Reading the interface between an antibody Fv and an Asp23/Gls24 family protein

The binder covers a surface made of two helices and the loops next to them, including a stretch near the target's N-terminus. The helices offer a mix of aliphatic and charged side chains. The target is an Asp23/Gls24 family envelope stress response protein from Paenibacillus, possibly just one domain of it. Every structure and outcome here comes from computational prediction, with nothing measured in a lab.

Target sequence: MMIQTSEGKVSISNQVITKITEKALRDIEGIRVVTGGLNDILSQLSSSRQSKGITIHRLDAVTNVELRIIVDYGVKIHQVCRELQQRVKNLIENITGSSIGEIFVKVEGIALD

Starting antibody Fv: VH: EVQLVQSGPELKKPGASVKVSCKASGYNIAESIINWVRQAPGQGLEWMGWILGLIDQTTYADDFKGRFVFSLDTSVSTAYLQISSLKAEDTAVYYCERQSKESNWGQGTLVTVSS VL: DIQVTQSPSSLSASVGDRVTITCITSTDIGTLLNWYQQKPGKVPKLLISGASTLLPGVPSRFSGSGSGTDFTLTISSLQPEDVATYYCLQNYGDTFTFGQGTKVEIK

The predicted pose of the binder on its target:
């Protein structure tokens, strides 16, 4: 069962994790955030502004982050995804002082510009 | 090596203001939460709030909303705590603390408010 | 704000004794609770994060346990250098809360 709630409070870790992850995505070249195209899962979970392509799963104090991205044409996808996972994990763990579970990266397309 | 070096002790009169500095080295100050913690003489630790430069966000404990202001100057890698309208009850040691897996503390700044 | 009640406020024990300190929170915080040690005249030092994870360099006689609302710090065999005040901190909410502290002394 994947249910996470702060019972009417905004959990610092969820909002902080989302904002950190957005900054990390902007700092890595060759990656674009998924925008609008795959709305089913994220829109079902969203109450207001959903961070597009970022989903936070909490189970028993283990926080996992799912990232949905589009990569630029010609990048080495495995290298870029590994770099993204390391950057996101390192930033979140350094900022929160807490261990993060898994960073799952779903590559949903290639940008052909 | 991560270090947090705070400004020296301050002696103030009631009604004055004080600005405590906390200079960080060994990491990017904007990429970690900086907690501010107060300890009155002979008393326990009191969490005041935090600042996170990466996302331009501050949070204050209820008792510290109003006269206490956190700020950050990334160009000099320094966090600040400003206390206005000082009261005798503000006499305490003020710590900055980098929140991370390692947890790094400044050495503390004694602020004494005395008429 | 989440309330944290730490007990006892002080204790005195002999070298080699087992010492336990408890923190009880007003709401379920999972395992998001840290333990700090402050020796006289020193800055605080993080001992345990996430209720049970010892930081590097912390002696193995220290352990932490608990989840939800009830948390315990244990010193399995008290040593003279463990004279300090111990604090728990909940870091689950948007605002954090220290326990009141437990002063540990040697008889």
């Amino acid at each position: 069962m994947m249910i996470q709630t702060s019972e009417g409070k905004v959990s610092i870790s969820n909002q902080v994790i989302t904002k950190i992850t957005e900054k990390a995505l902007r700092d890595i070249e060759g990656i674009r955030v998924v925008t609008g195209g795959l709305n089913d899962i994220l829109s079902q979970l969203s109450s207001s502004r959903q961070s597009k392509g970022i989903t936070i799963h909490r189970l028993d104090a283990v926080t996992n982050v799912e990232l949905r991205i589009i990569v630029d044409y010609g990048v080495k996808i495995h290298q870029v995804c590994r770099e993204l996972q390391q950057r996101v994990k390192n930033l979140i763990e350094n900022i929160t002082g807490s261990s993060i579970g898994e960073i799952f990266v779903k590559v949903e397309g290639i940008a052909l510009d | 090596e991560v270090q947090l070096v705070q400004s020296g002790p301050e002696l103030k009169k009631p009604g004055a203001s004080v600005k405590v500095s906390c200079k960080a080295s060994g990491y990017n100050i904007a990429e970690s939460i900086i907690n501010w913690v107060r300890q009155a003489p002979g008393q326990g630790l009191e969490w005041m709030g935090w600042i996170l430069g990466l996302i331009d966000q501050t949070t204050y404990a209820d008792d510290f909303k109003g006269r206490f202001v956190f700020s950050l100057d990334t160009s000099v890698s320094t966090a600040y705590l400003q206390i206005s309208s000082l009261k005798a009850e503000d006499t305490a040691v003020y710590y900055c603390e980098r929140q991370s897996k390692e947890s790094n503390w400044g050495q503390g700044t004694l602020v004494t408010v005395s008429s | 704000d989440i309330q944290v009640t730490q007990s006892p406020s002080s204790l005195s024990a002999s070298v080699g004794d087992r010492v336990t300190i408890t923190c009880i929170t007003s709401t379920d915080i999972g395992t998001l609770l840290n333990w700090y040690q402050q020796k006289p005249g020193k800055v605080p030092k993080l001992l345990i994060s996430g209720a049970s994870t010892l930081l590097p360099g912390v002696p193995s006689r220290f352990s932490g346990s608990g989840s939800g609302t009830d948390f315990t710090l244990t010193i399995s065999s008290l040593q003279p250098e463990d004279v300090a005040t111990y604090y728990c901190l909940q870091n689950y909410g948007d605002t954090f809360t220290f326990g009141q502290g437990t002063k540990v002394e040697i008889k």

Binder residues are marked HC (heavy chain) or LC (light chain), and unmarked residues belong to the target. Numbering runs sequentially along each chain and follows no antibody scheme.

At the start, the heavy chain makes the main contacts. HC Trp50, HC Leu54 and HC Ile55 cover the helix bearing Val16, Lys19, Ile20 and Lys23, while HC Ile33 and HC Leu52 rest on Ile95 of the other helix. Each mutant is built from the running best and compared with it.

The first mutant combines HC Glu31→Met with HC Lys101→Leu, and it ranks lower than the start. HC Glu31 forms a salt bridge with Arg87 and lies against Leu91, and HC Lys101 pairs with Glu93. Neutral side chains can keep neither charge pair, which may explain the result, although the mutant has no reliable pose to inspect.

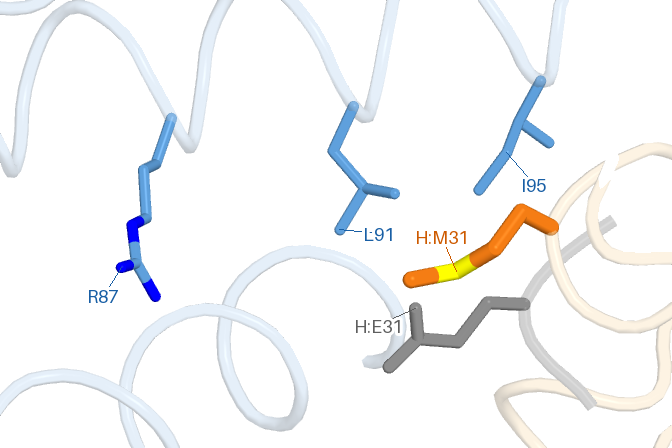
HC Glu31→Met near target Arg87, Leu91 and Ile95, with the old side chain gray, the new one orange and target residues blue. Only one of the repeated predictions is pictured each time, with dashes for its possible hydrogen bonds; the text follows the consensus of the predictions, so the two can differ.

HC Ser32→Pro with LC Gly93→Ser is disfavored by the calculation. The original serine only grazes Asn94 and Ile95, and the glycine grazes Ile12. Both changes restrict the backbone, so loop shape could be the issue, but the new complex is too uncertain to tell.

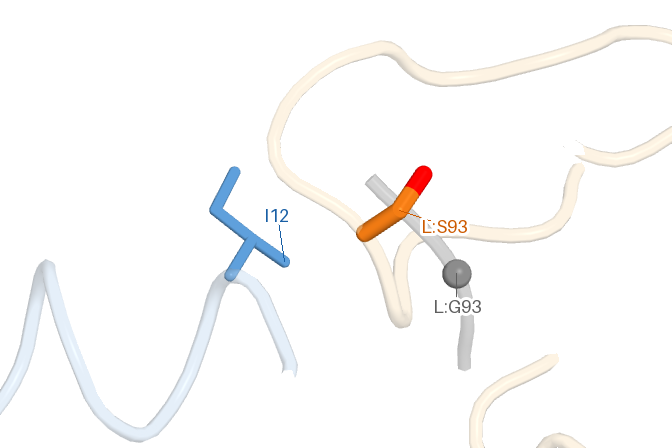
LC Gly93→Ser beside target Ile12.

Pairing LC Tyr92→Met with LC Asp94→Ser gives a mutant that scores below the start. Both original residues sit in CDR-L3 and make only faint contact with Ser11 and Ile12. The mutant cannot be placed with confidence, and such faint contacts do not explain the drop.

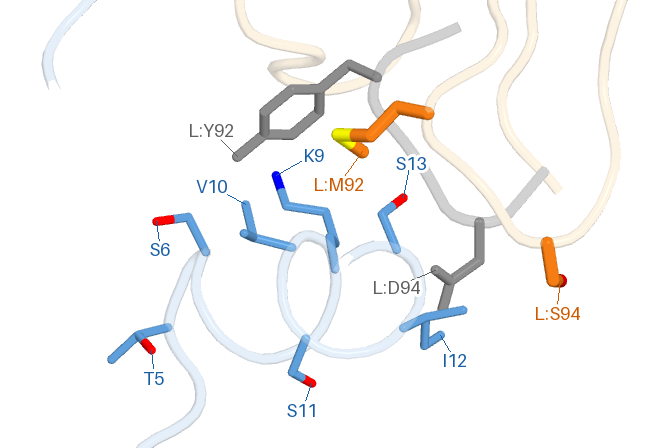
LC Tyr92→Met and LC Asp94→Ser, with target Thr5, Ser6 and Lys9 through Ser13.

With HC Gln99→Ser alone, predicted affinity falls. The glutamine reaches from CDR-H3 to hydrogen bond with the backbone of Thr96. Serine is probably too short to span that gap, though no dependable pose confirms this.

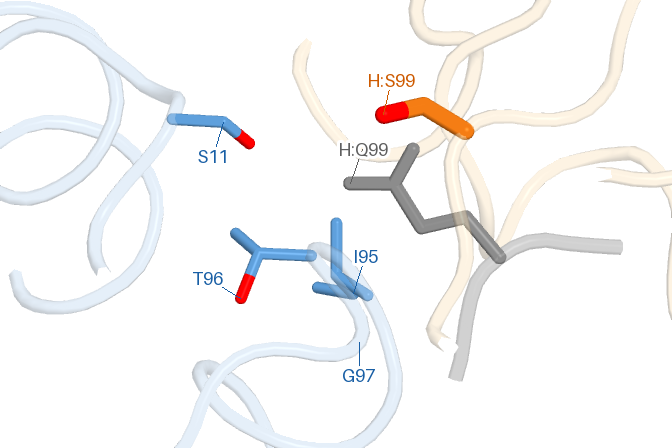
HC Gln99→Ser near target Ser11, Ile95, Thr96 and Gly97.

HC Glu31→Leu together with LC Thr31→Ser ranks lower, again without a trustworthy pose. The threonine has no stable contact to lose, whereas the glutamate gives up its pairing with Arg87. Both replacements of HC Glu31 remove the charge, which suggests it is useful, but each comes with a second change.

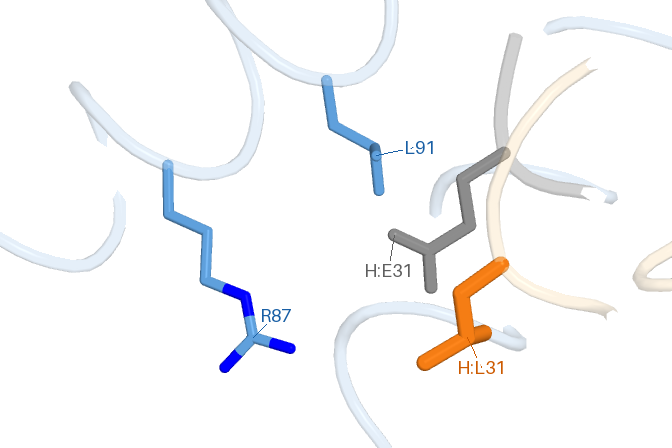
HC Glu31→Leu next to target Arg87 and Leu91.

LC Thr31→Ile scores above the start and becomes the running best. Neither threonine nor isoleucine at this CDR-L1 position keeps steady contact with the target. Elsewhere, HC Lys101 comes to rest on Gly97. The effect may be indirect, as the local contacts do not account for it.

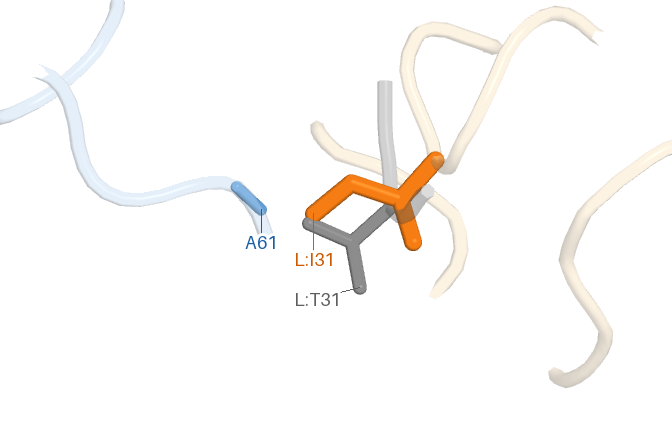
LC Thr31→Ile, shown with target Ala61.

The mutant carrying LC Leu32→Phe and LC Thr95→Ile ranks far higher, and both changes are kept. The leucine has no lasting contact, but the phenylalanine lies across Lys9, Val10 and Ser11, and LC Asn91 gains a backbone hydrogen bond to Ser11. LC position 95 makes no steady contact in either form. A broad, flat ring suits an exposed stretch of chain, so the phenylalanine is the likelier contributor, although it is not tested alone.

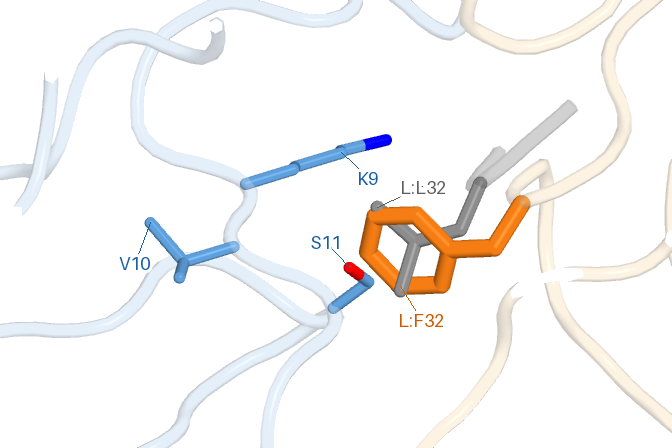
LC Leu32→Phe against target Lys9, Val10 and Ser11.

HC Lys101→Pro scores about level with the running best and is not kept. By now the lysine's contact is with Gly97. Proline leans on Asn94 instead, and neighboring HC Ser100 gains a hydrogen bond to that residue's backbone. In this setting the positive charge seems dispensable.

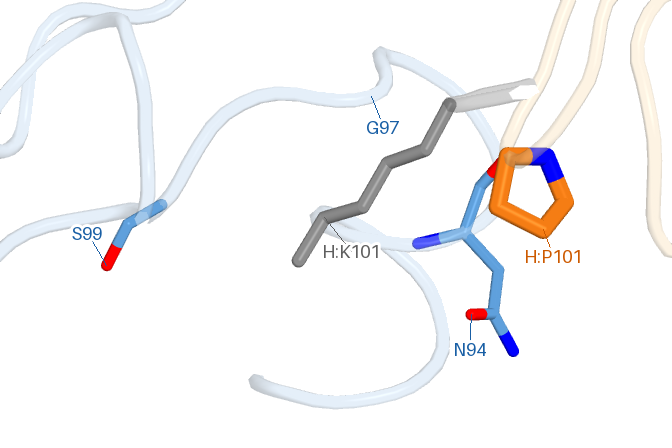
HC Lys101→Pro near target Asn94, Gly97 and Ser99.

For LC Asp94→Phe, predicted affinity falls sharply. In the running best, this aspartate hydrogen bonds to both the side chain and the backbone of Ser13. A phenyl ring cannot replace those bonds and needs much more room, and the model finds no convincing pose. Ser13 lies just ahead of a helix, where a small hydrogen bond acceptor plausibly fits well.

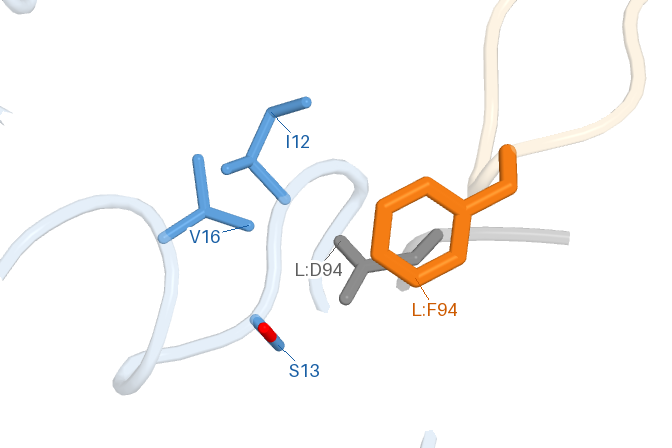
LC Asp94→Phe beside target Ile12, Ser13 and Val16.

HC Ser100→Arg is disfavored by the calculation. Serine only brushes Asn94 and Gly97, while arginine packs against Asn94 and hydrogen bonds to its side chain and backbone. The added contacts do not explain the lower rank. Confining a long, charged side chain may cost more than those bonds return.

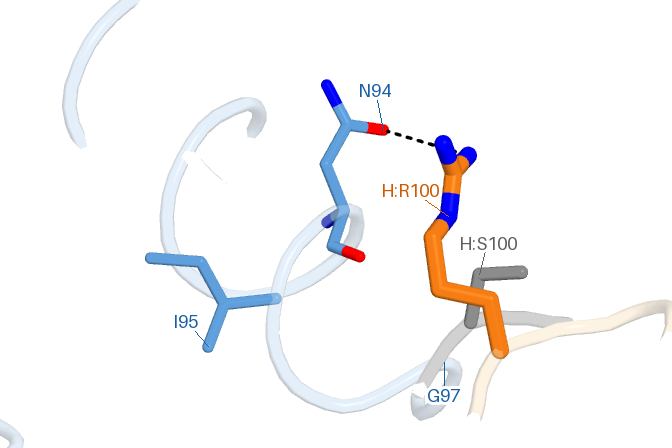
HC Ser100→Arg with target Asn94, Ile95 and Gly97.

LC Asn91→Asp plus LC Gly93→Leu scores below the running best. The asparagine's backbone hydrogen bond to Ser11 dwindles to a glancing contact with aspartate. Leucine keeps the glycine's main-chain bond to Ser11 and adds packing on Ser13. The lost bond, or a charge placed close to the interface, could be responsible, but the leucine cannot be ruled out.

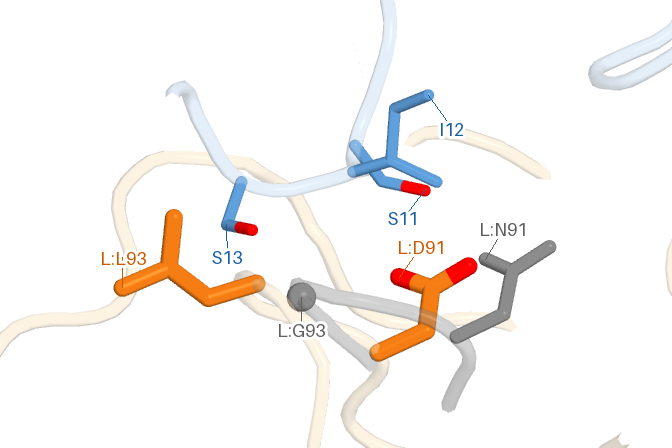
LC Gly93→Leu and LC Asn91→Asp along target Ser11, Ile12 and Ser13.

With HC Gln57→Tyr and LC Asn91→Ala, predicted affinity rises, and this pair joins the running best. The glutamine's hydrogen bond to Lys19 gives way to a tyrosine packed on Val16 and Lys19, where a ring can cover the carbon part of the lysine. Alanine fits against Val10 and bonds to Ser11 backbone to backbone. The pose also shifts, and HC Gln99 gains packing on Lys9 and Val10 and regains its bond to the Thr96 backbone. Both changes put nonpolar surface against nonpolar surface, so either could be the cause.

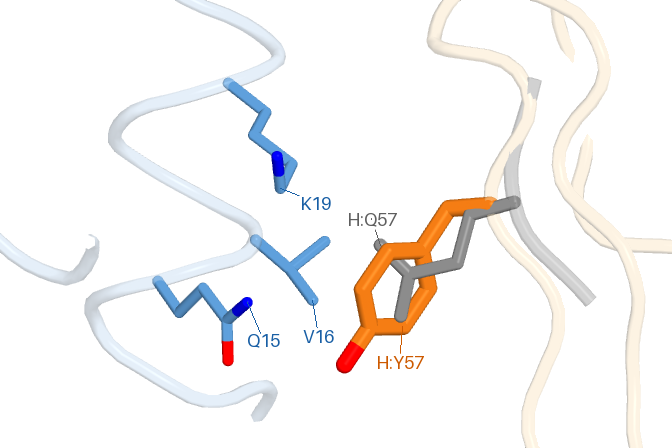
HC Gln57→Tyr by target Gln15, Val16 and Lys19.

HC Gln99→Val ranks about the same, so glutamine stays. Valine still touches Lys9 but loses Val10 and the bond to Thr96, and HC Glu102 loses its backbone bond to Lys9. In exchange, HC Glu97 forms a salt bridge with Lys9, LC Gly50 bonds to the Gly8 backbone, and LC Thr53 meets Glu7. Given the earlier serine result, the Thr96 bond may matter less once other contacts hold the N-terminal stretch.

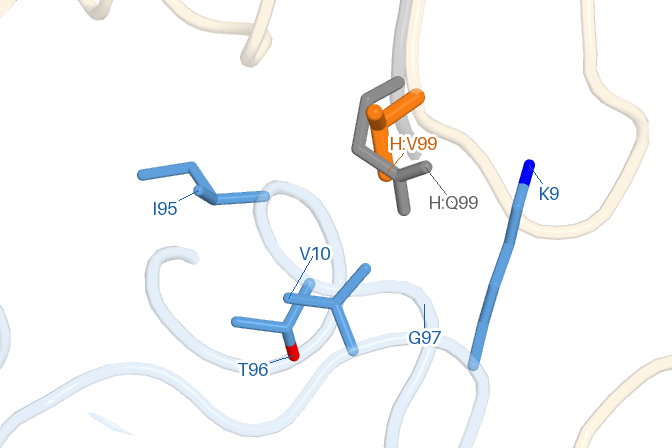
HC Gln99→Val among target Lys9, Val10, Ile95, Thr96 and Gly97.

The combination of HC Ile55→Met and LC Phe32→Asp scores far below the running best. The isoleucine packs on Lys19 and Ile20, and the phenylalanine covers Gly8, Val10 and Ser11. No reliable pose emerges. Methionine is still hydrophobic, so swapping the ring for a small charged group is the more probable culprit, though the pair does not prove it.

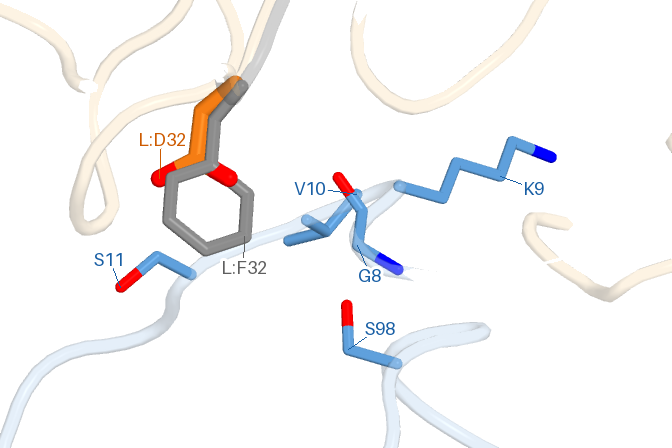
LC Phe32→Asp, laid onto the earlier design's pose, with target Gly8 through Ser11 and Ser98.

HC Leu52→Phe with LC Phe32→Tyr ranks lower. Each new residue keeps its predecessor's partners: Ile20 and Ile95 for the HC change, and Gly8, Val10 and Ser11 for the LC change. Around them, HC Leu54 loses Ile20, and HC Gln99 loses Lys9 and its Thr96 bond. New contacts join HC Glu31 to Asn94, HC Tyr57 to Gln15 and HC Glu97 to Lys9. The extra bulk may unsettle the fit, but this mixed picture singles out neither change.

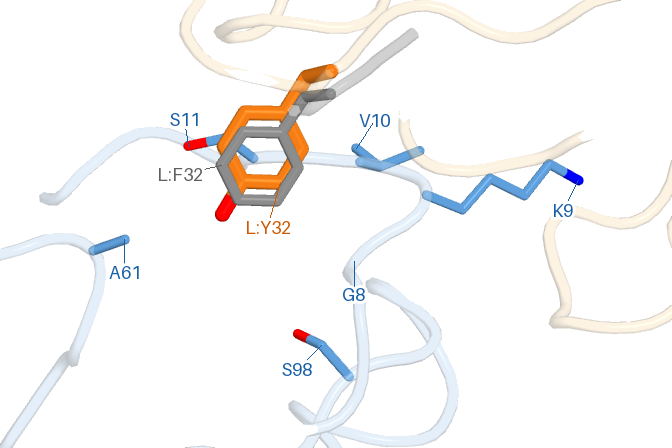
LC Phe32→Tyr near target Gly8 through Ser11, Ala61 and Ser98.

LC Phe96→Trp leaves predicted affinity essentially unchanged and is not carried forward. Either ring rests on Val10, and with tryptophan HC Gln99 adds a bond to the Ile95 backbone. Phenylalanine apparently covers this small side chain well enough.

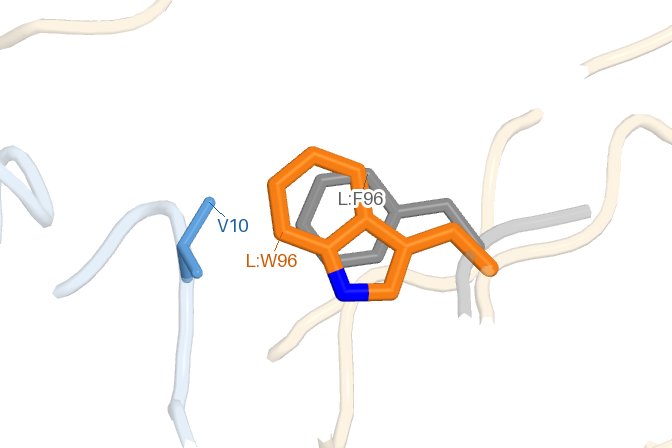
LC Phe96→Trp against target Val10.

HC Leu54→Tyr with LC Thr53→Asn scores on a par with the running best, which stays in place. Tyrosine retains the leucine's packing on Ile20, Lys23 and Leu91 and adds hydrogen bonds to Asp27 and the Ala24 backbone. The LC change merely trades a faint contact with Thr5 for one with Glu7.

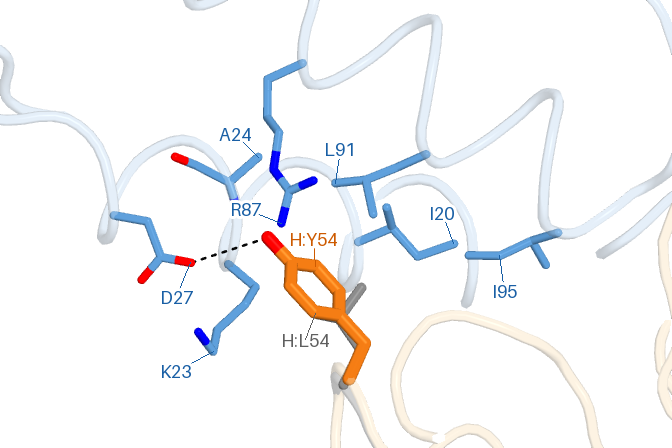
HC Leu54→Tyr with target Ile20, Lys23, Ala24, Asp27, Arg87, Leu91 and Ile95.

HC Leu54→Tyr by itself also ranks about the same and is not kept. It shows the same packing and the same added bonds, so the LC change is unlikely to be masking a gain. These bonds may simply replace ones that the polar groups would otherwise make with water.

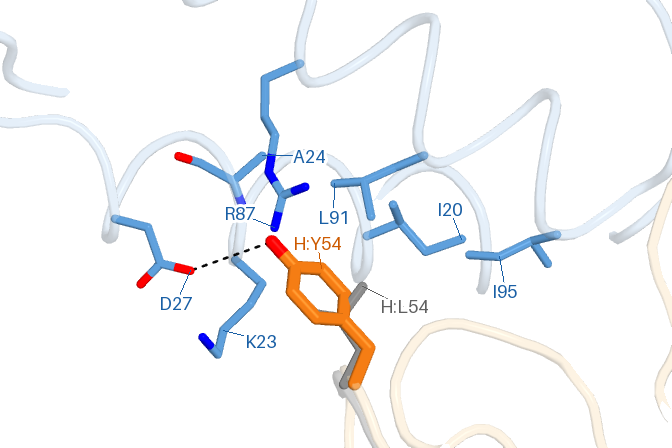
HC Leu54→Tyr as a single change, near target Ile20, Lys23, Ala24, Asp27, Arg87, Leu91 and Ile95.

The best design overall carries HC Gln57→Tyr, LC Thr31→Ile, LC Leu32→Phe, LC Asn91→Ala and LC Thr95→Ile. It ranks far higher than the start, and its interface is predicted with confidence.

Final antibody Fv: VH: EVQLVQSGPELKKPGASVKVSCKASGYNIAESIINWVRQAPGQGLEWMGWILGLIDYTTYADDFKGRFVFSLDTSVSTAYLQISSLKAEDTAVYYCERQSKESNWGQGTLVTVSS VL: DIQVTQSPSSLSASVGDRVTITCITSTDIGIFLNWYQQKPGKVPKLLISGASTLLPGVPSRFSGSGSGTDFTLTISSLQPEDVATYYCLQAYGDIFTFGQGTKVEIK

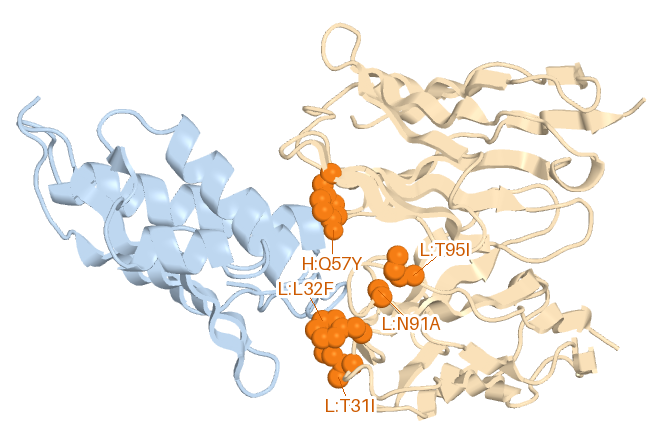
The whole final complex, with the target pale blue, the binder pale orange and side chains that differ from the start as orange spheres.

The predictions favor a binder that holds the target's stretch from Gly8 to Ser13 as well as its helices. Along that stretch, they favor phenylalanine at LC 32, an aromatic ring at LC 96, small residues at LC 91 and LC 93 whose backbones pair with Ser11, and aspartate at LC 94 to bond with Ser13. On the helices, the favored design covers Val16, Lys19, Ile20, Leu91 and Ile95 with aliphatic or aromatic side chains at HC 33, 50, 52, 54, 55 and 57. It also keeps HC Glu31 opposite Arg87 and HC Gln99 within reach of Thr96, though valine is tolerated there in this design.

The clearest things to avoid are a bulky ring at LC 94 and arginine at HC 100. Evidence from paired changes also argues against acidic residues at LC 32 or LC 91, and against removing the charge at HC 31. Extra hydrogen bonds from HC 54 or HC 100 bring no predicted gain, so the calculation appears to favor close packing and backbone pairing over simply adding polar contacts.